The target is a DUF1090 domain-containing protein from Halomonas, or possibly one domain of it.

Target sequence: MKRPGYLLPLCFCAAYASGALADDTNPLCSAREEEVLHELQSAEKYGNEHRIEGLQRALSNIRAHCTDESLIADAEEAVEESREEVRDRRQDLDEALREGDPDDIAEQREELQEAEDELHSDIQQLRALQGPR

Starting antibody Fv, with heavy (HC) and light (LC) chains each numbered sequentially: VH: DVQLQESGPSLVKPSQTLSLTCSVTGDSITSSYWSWIRKFPGNRLEYMGFVSKSGSTYYNPSLKSRISITRDTSKNQYYLDLNSVTTEDTATYYCANNNLEYWGQGTLVTVSA VL: DIVLTQSPATLSVTPGNSVSLSCRASQSVAFLLHWYQQKSHESPRLLIKYTLIRESGIPSRFSGSGSGTDFTLSINSVETEDFGMYFCQQDIKNPFTFGGGTKLEIK

Here is the predicted structure of the unmutated complex.
């Protein structure tokens, strides 16, 4: 990521491409870049200066640093973190059940449900990045 | 990589305490949950319990009054104690990490007079 | 406790053919259903986590599907090294529970 502020004209990299325009070594990153470009066009249309600046930095980071492997590794880490959160909230609920305070039990059930929902979302995101098989 | 290894006696007499050690390398024992699982003759697996990152424990209710899981963070080890064993506790005992992704090699413990 | 029922108990297959192993939960486990392989004299090996996600190093001929209460492990073009026991496991509720296993054997 490390060099977000400098923008070189894309024409220099096209001049040195060995004619391998069909060689997309990072198609997941390319899809992410297209999403950011679409959002940037929307932000520019409505003149949202802070959003424009944020999207330009995101685009620069994708172009400089994104690999499909890094996207998958980040998604794997998110799943592991949310899985650990589920275990923590499950332990809290088990403790609340042993103590028997109805308000605490209800609170811990709600927190466990939220952690489970986050884990489910993270699993789906990882699945989408790894493909169906 | 995380590696786990069980150690302890292979033979225990009925009514005694079964005590096992799990040695962990490649990760700190305080950074995760650590589990004990056993496999009975006939291929039935039973989750026994865990010690959490903070040192809190969970025990399967089927074992509640007989099981204790402890740890020694300076040795990077955690332990299983199962009290008052019977021949029905004969099984292969495994230690494993949080997601049951890494398992030790297993140790067969026979409970016999 | 959540009961996981695996079927069939034994599955005989000629190498090269494809198989499906079933795991049914007594109540919803959402996506928190995992599959293990265990060969003779070895520890269980995680194959598929969270119903769908292949563990690193697991061949692409293994895949998982399902949700809620009905789950399937599929093995396309079974190879001789695939023979052994297969277990499903849930971790939505303590205690974690395992299925009774399916033995995959050469026909």
């Amino acid at each position: 990521m490390k060099r977000p502020g400098y923008l070189l004209p894309l024409c220099f990299c096209a001049a040195y491409a060995s004619g391998a325009l069909a060689d997309d070594t990072n198609p997941l990153c390319s899809a992410r870049e297209e999403e950011v470009l679409h959002e940037l066009q929307s932000a520019e249309k409505y003149g949202n200066e802070h959003r424009i600046e944020g999207l330009q930095r995101a685009l620069s980071n994708i172009r400089a640093h994104c690999t499909d492997e890094s996207l998958i590794a980040d998604a794997e880490e998110a799943v592991e973190e949310s899985r650990e959160e589920v275990r923590d909230r499950r332990q809290d609920l088990d403790e609340a059940l042993r103590e028997g305070d109805p308000d605490d039990i209800a609170e811990q059930r709600e927190e466990l449900q939220e952690a489970e929902d986050e884990l489910h979302s993270d699993i789906q995101q990882l699945r989408a990045l790894q493909g169906p098989r | 990589d995380v590696q786990l290894q069980e150690s302890g006696p292979s033979l225990v007499k009925p009514s005694q305490t079964l005590s096992l050690t799990c040695s962990v390398t490649g990760d700190s024992i305080t950074s995760s949950y650590w589990s004990w699982i056993r496999k009975f003759p006939g291929n039935r697996l039973e989750y026994m319990g865990f010690v959490s990152k903070s040192g809190s424990t969970y025990y399967n209710p089927s074992l509640k009054s007989r099981i204790s899981i402890t740890r020694d963070t300076s040795k990077n080890q955690y332990y299983l104690d199962l009290n008052s064993v019977t021949t029905e506790d004969t099984a292969t005992y495994y230690c494993a990490n949080n997601n049951l992704e890494y398992w030790g090699q297993g140790t067969l413990v026979t409970v016999s007079a | 406790d959540i009961v996981l029922t695996q079927s069939p108990a034994t599955l005989s297959v000629t190498p090269g053919n494809s198989v499906s192993l079933s795991c049914r939960a007594s109540q919803s486990v959402a996506f928190l259903l995992h599959w293990y392989q265990q060969k003779s004299h070895e520890s269980p090996r995680l194959l598929i986590k969270y119903t769908l996600i292949r563990e690193s190093g697991i061949p692409s001929r293994f895949s998982g599907s399902g949700s809620g209460t009905d789950f399937t492990l599929s093995i396309n073009s079974v190879e001789t090294e695939d023979f052994g026991m297969y277990f499903c496991q849930q971790d939505i509720k303590n205690p974690f529970t395992f299925g009774g296993g399916t033995k995959l054997e050469i026909k």

Every gain, loss or lack of change described here, like every structure, is a computational estimate and not a measurement.

The first mutant, LC L52D, is less likely to bind than the starting design, by the model. The leucine, in CDR-L2, rests against target R127, whereas the aspartate mutant cannot be docked with confidence. An acid might seem a natural partner for arginine, but the result suggests that nonpolar contact with its long side chain matters more here. The starting design remains the parent.

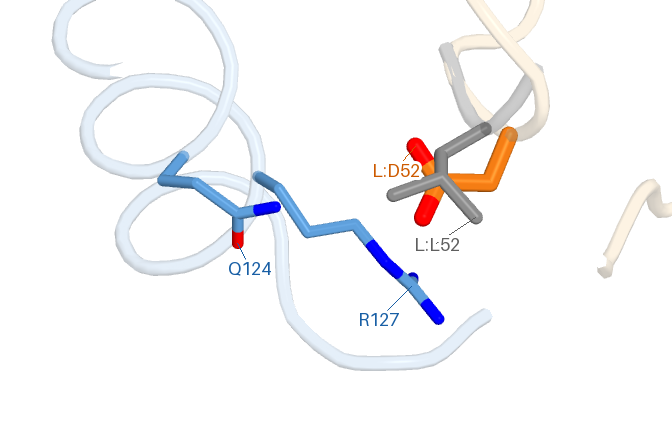
LC L52D is overlaid on the parent's pose near target Q124 and R127, with the old side chain gray, the new one orange and target residues blue. Each close-up shows one of several predicted models, with close polar atoms joined by dashes; the description keeps to bonds found in a majority of the models.

LC L52P also lowers the predicted likelihood of binding, and no reliable complex emerges. Proline is nonpolar, but it has less reach toward target R127 and restricts the backbone, either of which could account for the loss.

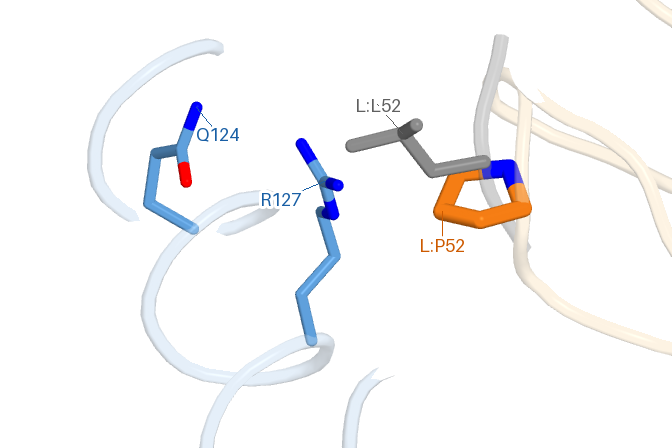
LC L52P is shown with target Q124 and R127.

At the next position, LC I53E makes binding less likely in the model. The isoleucine lies against target L126 and R127, and with glutamate the binder's placement becomes uncertain. A carboxylate is probably a poor replacement against the target leucine, even with an arginine beside it.

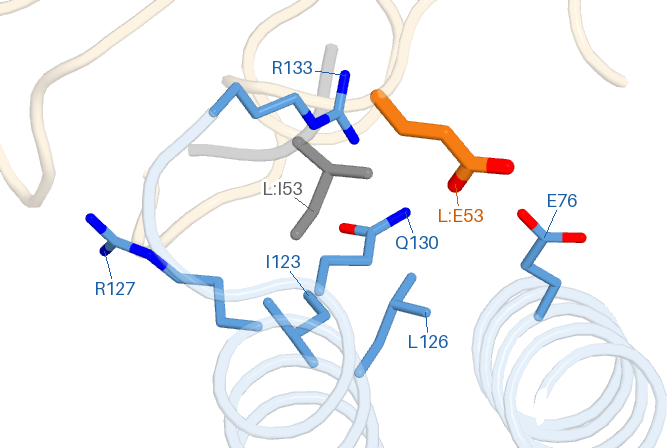
LC I53E is shown among target residues including L126, R127 and Q130.

The model rates LC Y50R as less likely to bind than the parent. This CDR-L2 tyrosine spans target V79, R83 and I123, while the arginine mutant has no dependable pose. The substitution removes a broad ring from two hydrophobic residues and could bring a positive charge near target R83, both plausibly unfavorable.

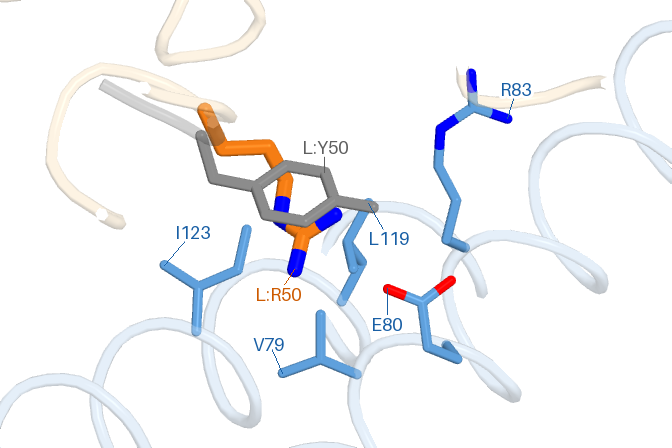
LC Y50R is overlaid on the parent's pose near target residues including V79, R83 and I123.

With LC A30S, in CDR-L1, predicted binding becomes more likely. The alanine has no consistent contact with the target, and the serine only grazes target H120. So slight a contact does not readily explain the gain, though a small polar group may suit this edge of the interface. The mutant becomes the parent.

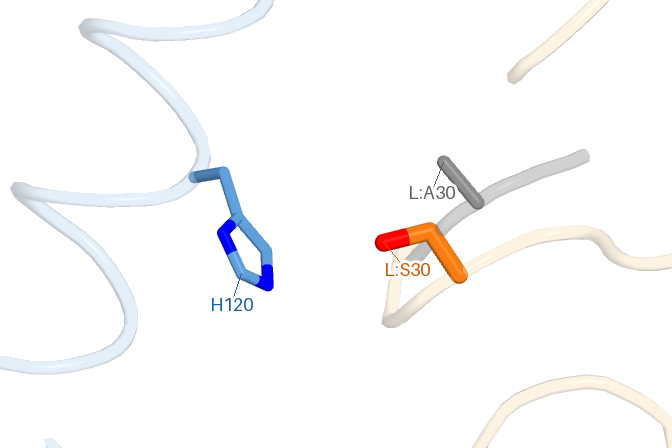
LC A30S is shown beside target H120.

The double mutant LC L32K/F96Y is far less likely to bind, according to the model. In the parent, LC L32 meets target L119, and LC F96, in CDR-L3, lies against target R87. The mutant yields no trustworthy pose. Lysine puts a charge at a hydrophobic contact and tyrosine adds a hydroxyl that may not fit, but their effects cannot be separated.

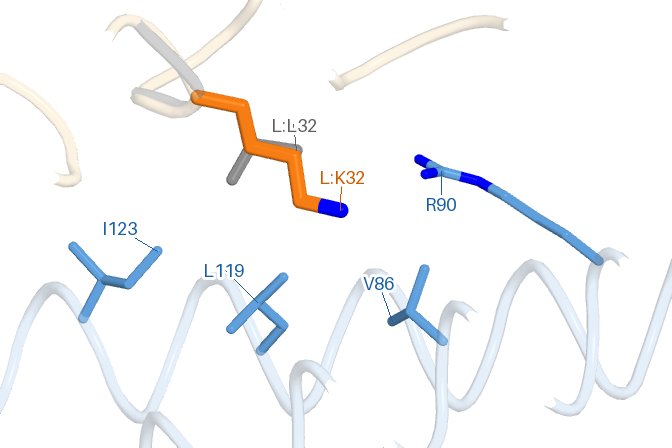
LC L32K is overlaid on the parent's pose near target V86, R90, L119 and I123.

In CDR-H3, HC N98D/N99S raises the modelled likelihood of binding. HC N98 hydrogen bonds to target R83 and R87; the aspartate forms salt bridges with both, rests against R87 and makes a backbone hydrogen bond with R83. HC S99 keeps the asparagine's packing on target R83 but gives up its hydrogen bonds to target E80 and R83, and LC Y50 also loses contact with that arginine. Placing an acid by two arginines is an attractive explanation, although neither substitution is tested alone. Both are carried forward.

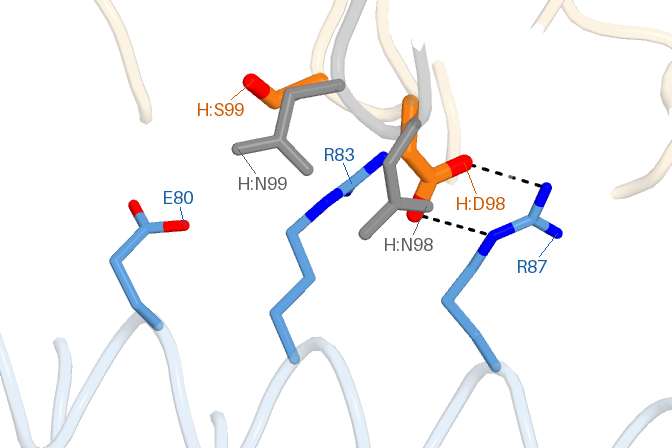
HC N98D/N99S is shown with target E80, R83 and R87.

LC D91Q leaves the design much less likely to bind, by the model. This CDR-L3 aspartate makes a salt bridge with target R83 and a backbone hydrogen bond with target R90, and no confident complex is found without it. Glutamine can still hydrogen bond but is neutral and longer, which suggests that the site depends on a well-placed negative charge.

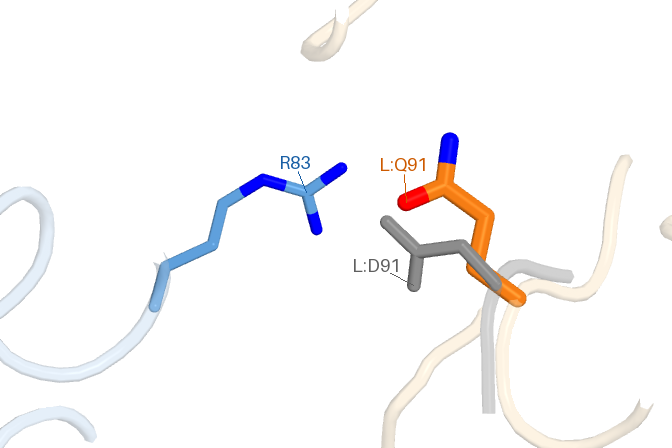
LC D91Q is overlaid on the parent's pose beside target R83.

For HC F50S/LC L52N, the predicted chance of binding falls sharply. HC F50, in CDR-H2, covers target R87 and Q91, whereas serine makes no lasting contact. The binder adopts a different pose, in which LC N52 hydrogen bonds to target R83 and touches R87, instead of meeting R127 as the leucine does. Losing nonpolar contacts on both chains may dislodge the parent's arrangement, but the share of each substitution is unknown.

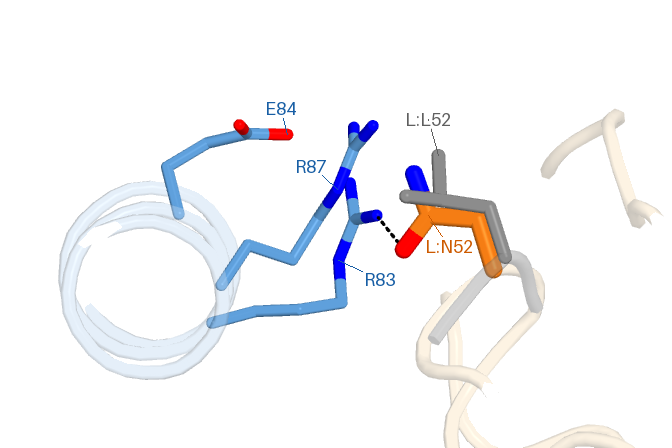
LC L52N is shown near target R83, E84 and R87, with the parent overlaid on the new pose.

HC S99E is about as likely to bind as the parent, by the model. Glutamate lies against target R83 just as serine does, without forming a salt bridge. That arginine already pairs with HC D98 and LC D91, so a further acid may have little to add. The serine is retained.

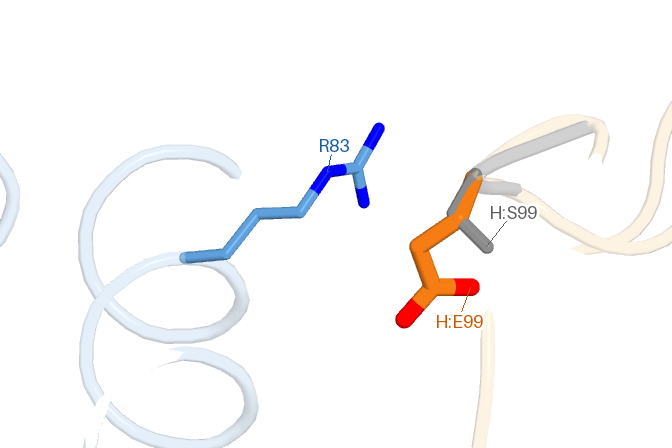
HC S99E is shown beside target R83.

Binding is predicted to be far less likely with HC S31L/LC I53T. The CDR-H1 serine brushes target E84, while the leucine finds no stable partner. LC T53 hydrogen bonds to and rests on target Q130, in place of the isoleucine's contacts with L126 and R127, and HC S99 loses its contact with target R83. A hydrophobic requirement at LC 53 would fit both this mutant and LC I53E, though the HC substitution may contribute.

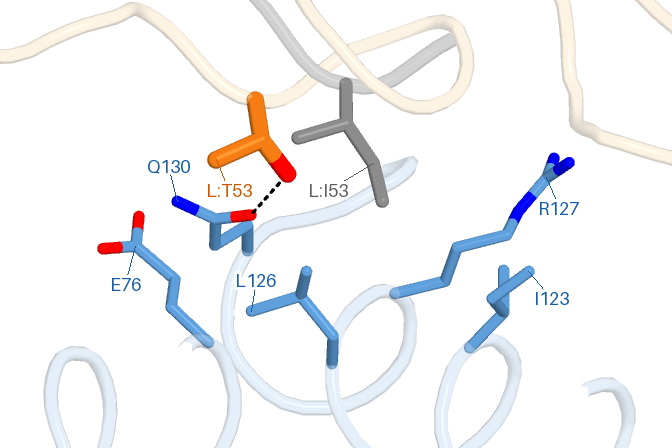
LC I53T is shown among target residues including L126, R127 and Q130.

HC F50L reduces the computed likelihood of binding. Where phenylalanine covers target R87 and Q91, leucine only just reaches Q91, and HC Y33 loses a hydrogen bond to the backbone of target R87. LC Y50 regains contact with target R83 and LC N94 gains a hydrogen bond to target D94, but these evidently do not compensate. Taken with the serine mutant, this suggests that HC 50 needs the breadth of an aromatic ring.

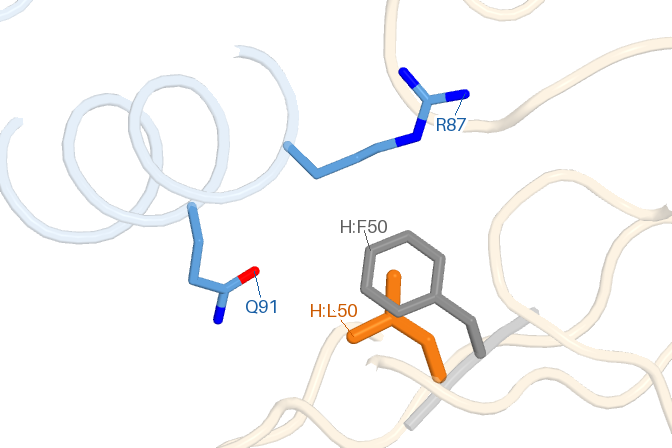
HC F50L is shown with target R87 and Q91.

The same exchange in CDR-L1, LC F31L, gives a design that the model finds more likely to bind. Phenylalanine contacts only target H120, whereas leucine meets both H120 and I123. The branched side chain appears to fit better between these residues, which lie about one helical turn apart. This mutant becomes the parent.

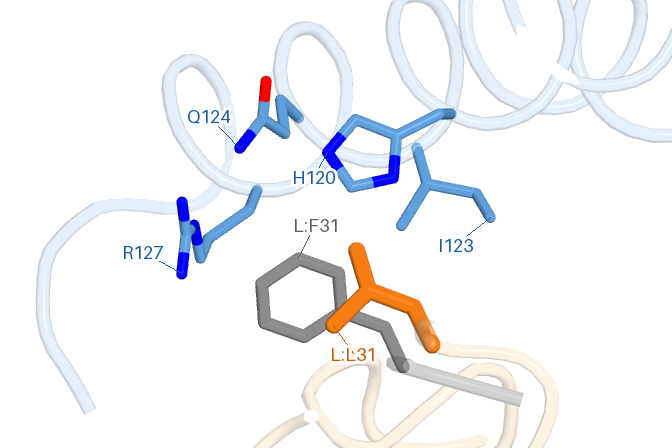
LC F31L is shown with target H120, I123, Q124 and R127.

HC K53Y, in CDR-H2, is modelled as less likely to bind. The lysine's salt bridge with target D88 disappears, and tyrosine makes no regular contact in its place. HC Y33, F50 and S56 all lose their contacts with target Q91, although LC Y50 picks up target R83. The charge pair may therefore help to hold the neighboring HC residues against the helix.

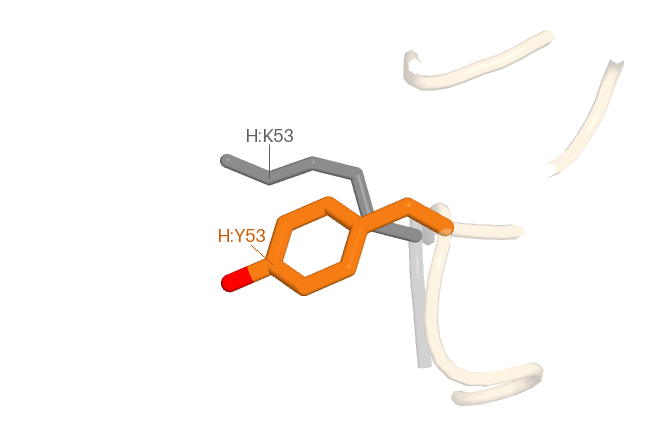
HC K53Y is shown with the parent overlaid on the new pose, with no target residue near enough to draw.

By the model, HC S99T/LC D91Y is far less likely to bind. Both original residues contact target R83, LC D91 through its salt bridge, and the mutant cannot be placed reliably. Since HC 99 tolerates glutamate and LC D91Q is damaging alone, loss of the aspartate is the likelier cause, though threonine is not tested separately.

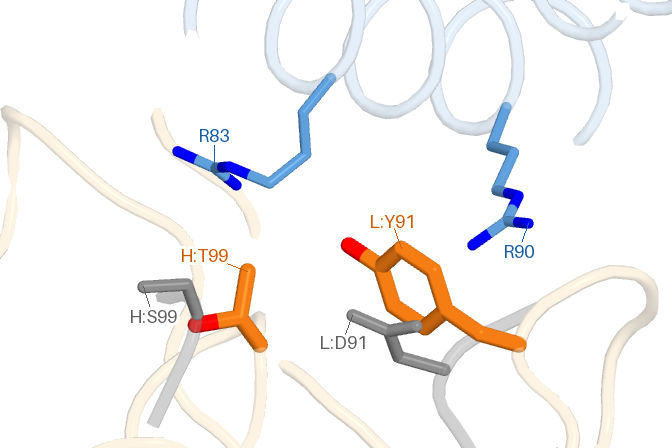
HC S99T/LC D91Y is shown with target R83 and R90.

LC I92T leaves the predicted likelihood of binding essentially unchanged. Both residues at this CDR-L3 position make a backbone hydrogen bond with target R90, an interaction that probably depends little on the side chain. The parent keeps its isoleucine.

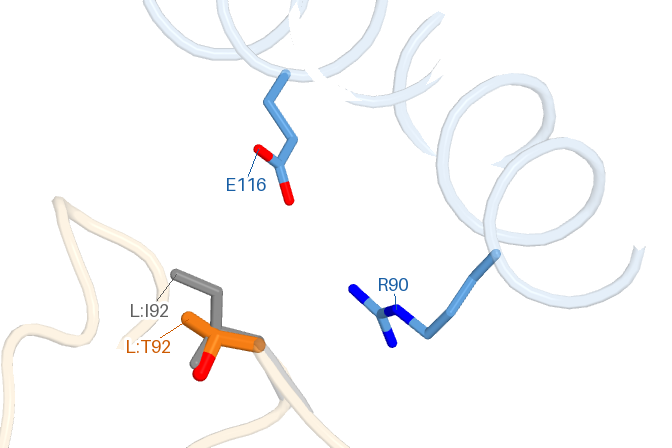
LC I92T is shown with target R90 and E116.

LC S30P/D91G makes binding much less likely in the model. The parent's light touch on target H120 and its salt bridge to target R83 give way to an unresolved pose. Proline may distort CDR-L1, and glycine removes the carboxylate altogether. The two effects are confounded, but every mutant lacking LC D91 fares far worse than its parent.

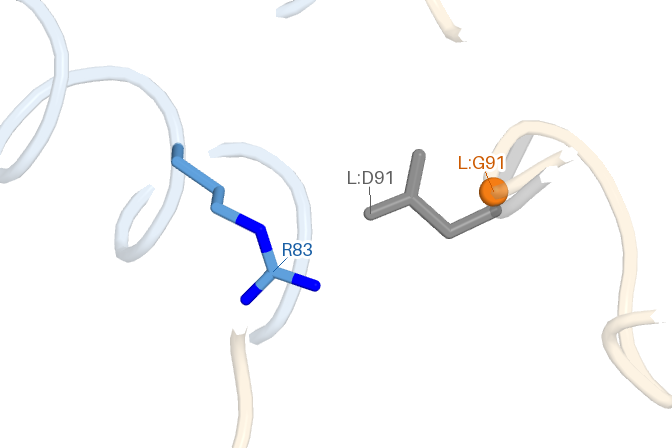
LC D91G is overlaid on the parent's pose beside target R83.

The best design overall carries HC N98D/N99S and LC A30S/F31L. By the model it is far more likely to bind than the starting design, although its interface is predicted with only moderate confidence.

Final sequence: VH: DVQLQESGPSLVKPSQTLSLTCSVTGDSITSSYWSWIRKFPGNRLEYMGFVSKSGSTYYNPSLKSRISITRDTSKNQYYLDLNSVTTEDTATYYCANDSLEYWGQGTLVTVSA VL: DIVLTQSPATLSVTPGNSVSLSCRASQSVSLLLHWYQQKSHESPRLLIKYTLIRESGIPSRFSGSGSGTDFTLSINSVETEDFGMYFCQQDIKNPFTFGGGTKLEIK

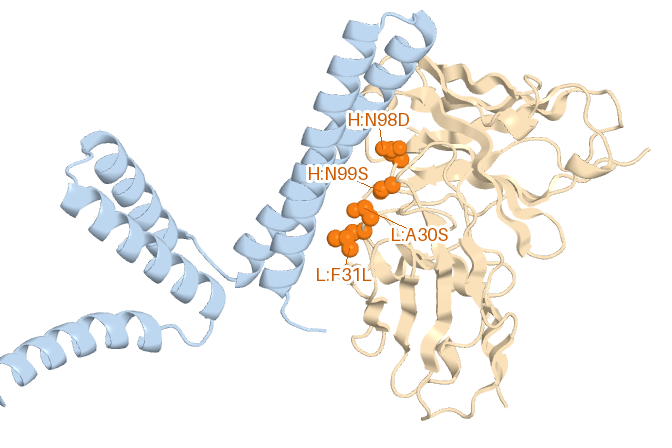
The whole final complex is shown with the target pale blue, the binder pale orange and the side chains that differ from the start as orange spheres.

On this largely helical site, the predictions favor a binder that matches charge in one region and offers nonpolar surface in the other. Target R83 and R87 are best met by short acids at LC 91 and HC 98, and target D88 by lysine at HC 53. Aromatic rings at HC 33, HC 50 and LC 96 lie against target R87, the first two also covering Q91. Along target V79, L119, H120, I123, L126 and R127, the favored residues are leucines at LC 31, 32 and 52, tyrosine at LC 50 and isoleucine at LC 53. Serine is preferred to alanine at LC 30, while HC 99 and LC 92 allow some variation.

The predictions argue against removing the charge at LC 91 or HC 53, shrinking the ring at HC 50, or putting charged residues or proline into the packing positions of CDR-L2. A nearby arginine is not reason enough to add an acid: around target R127, the model prefers hydrophobic contact.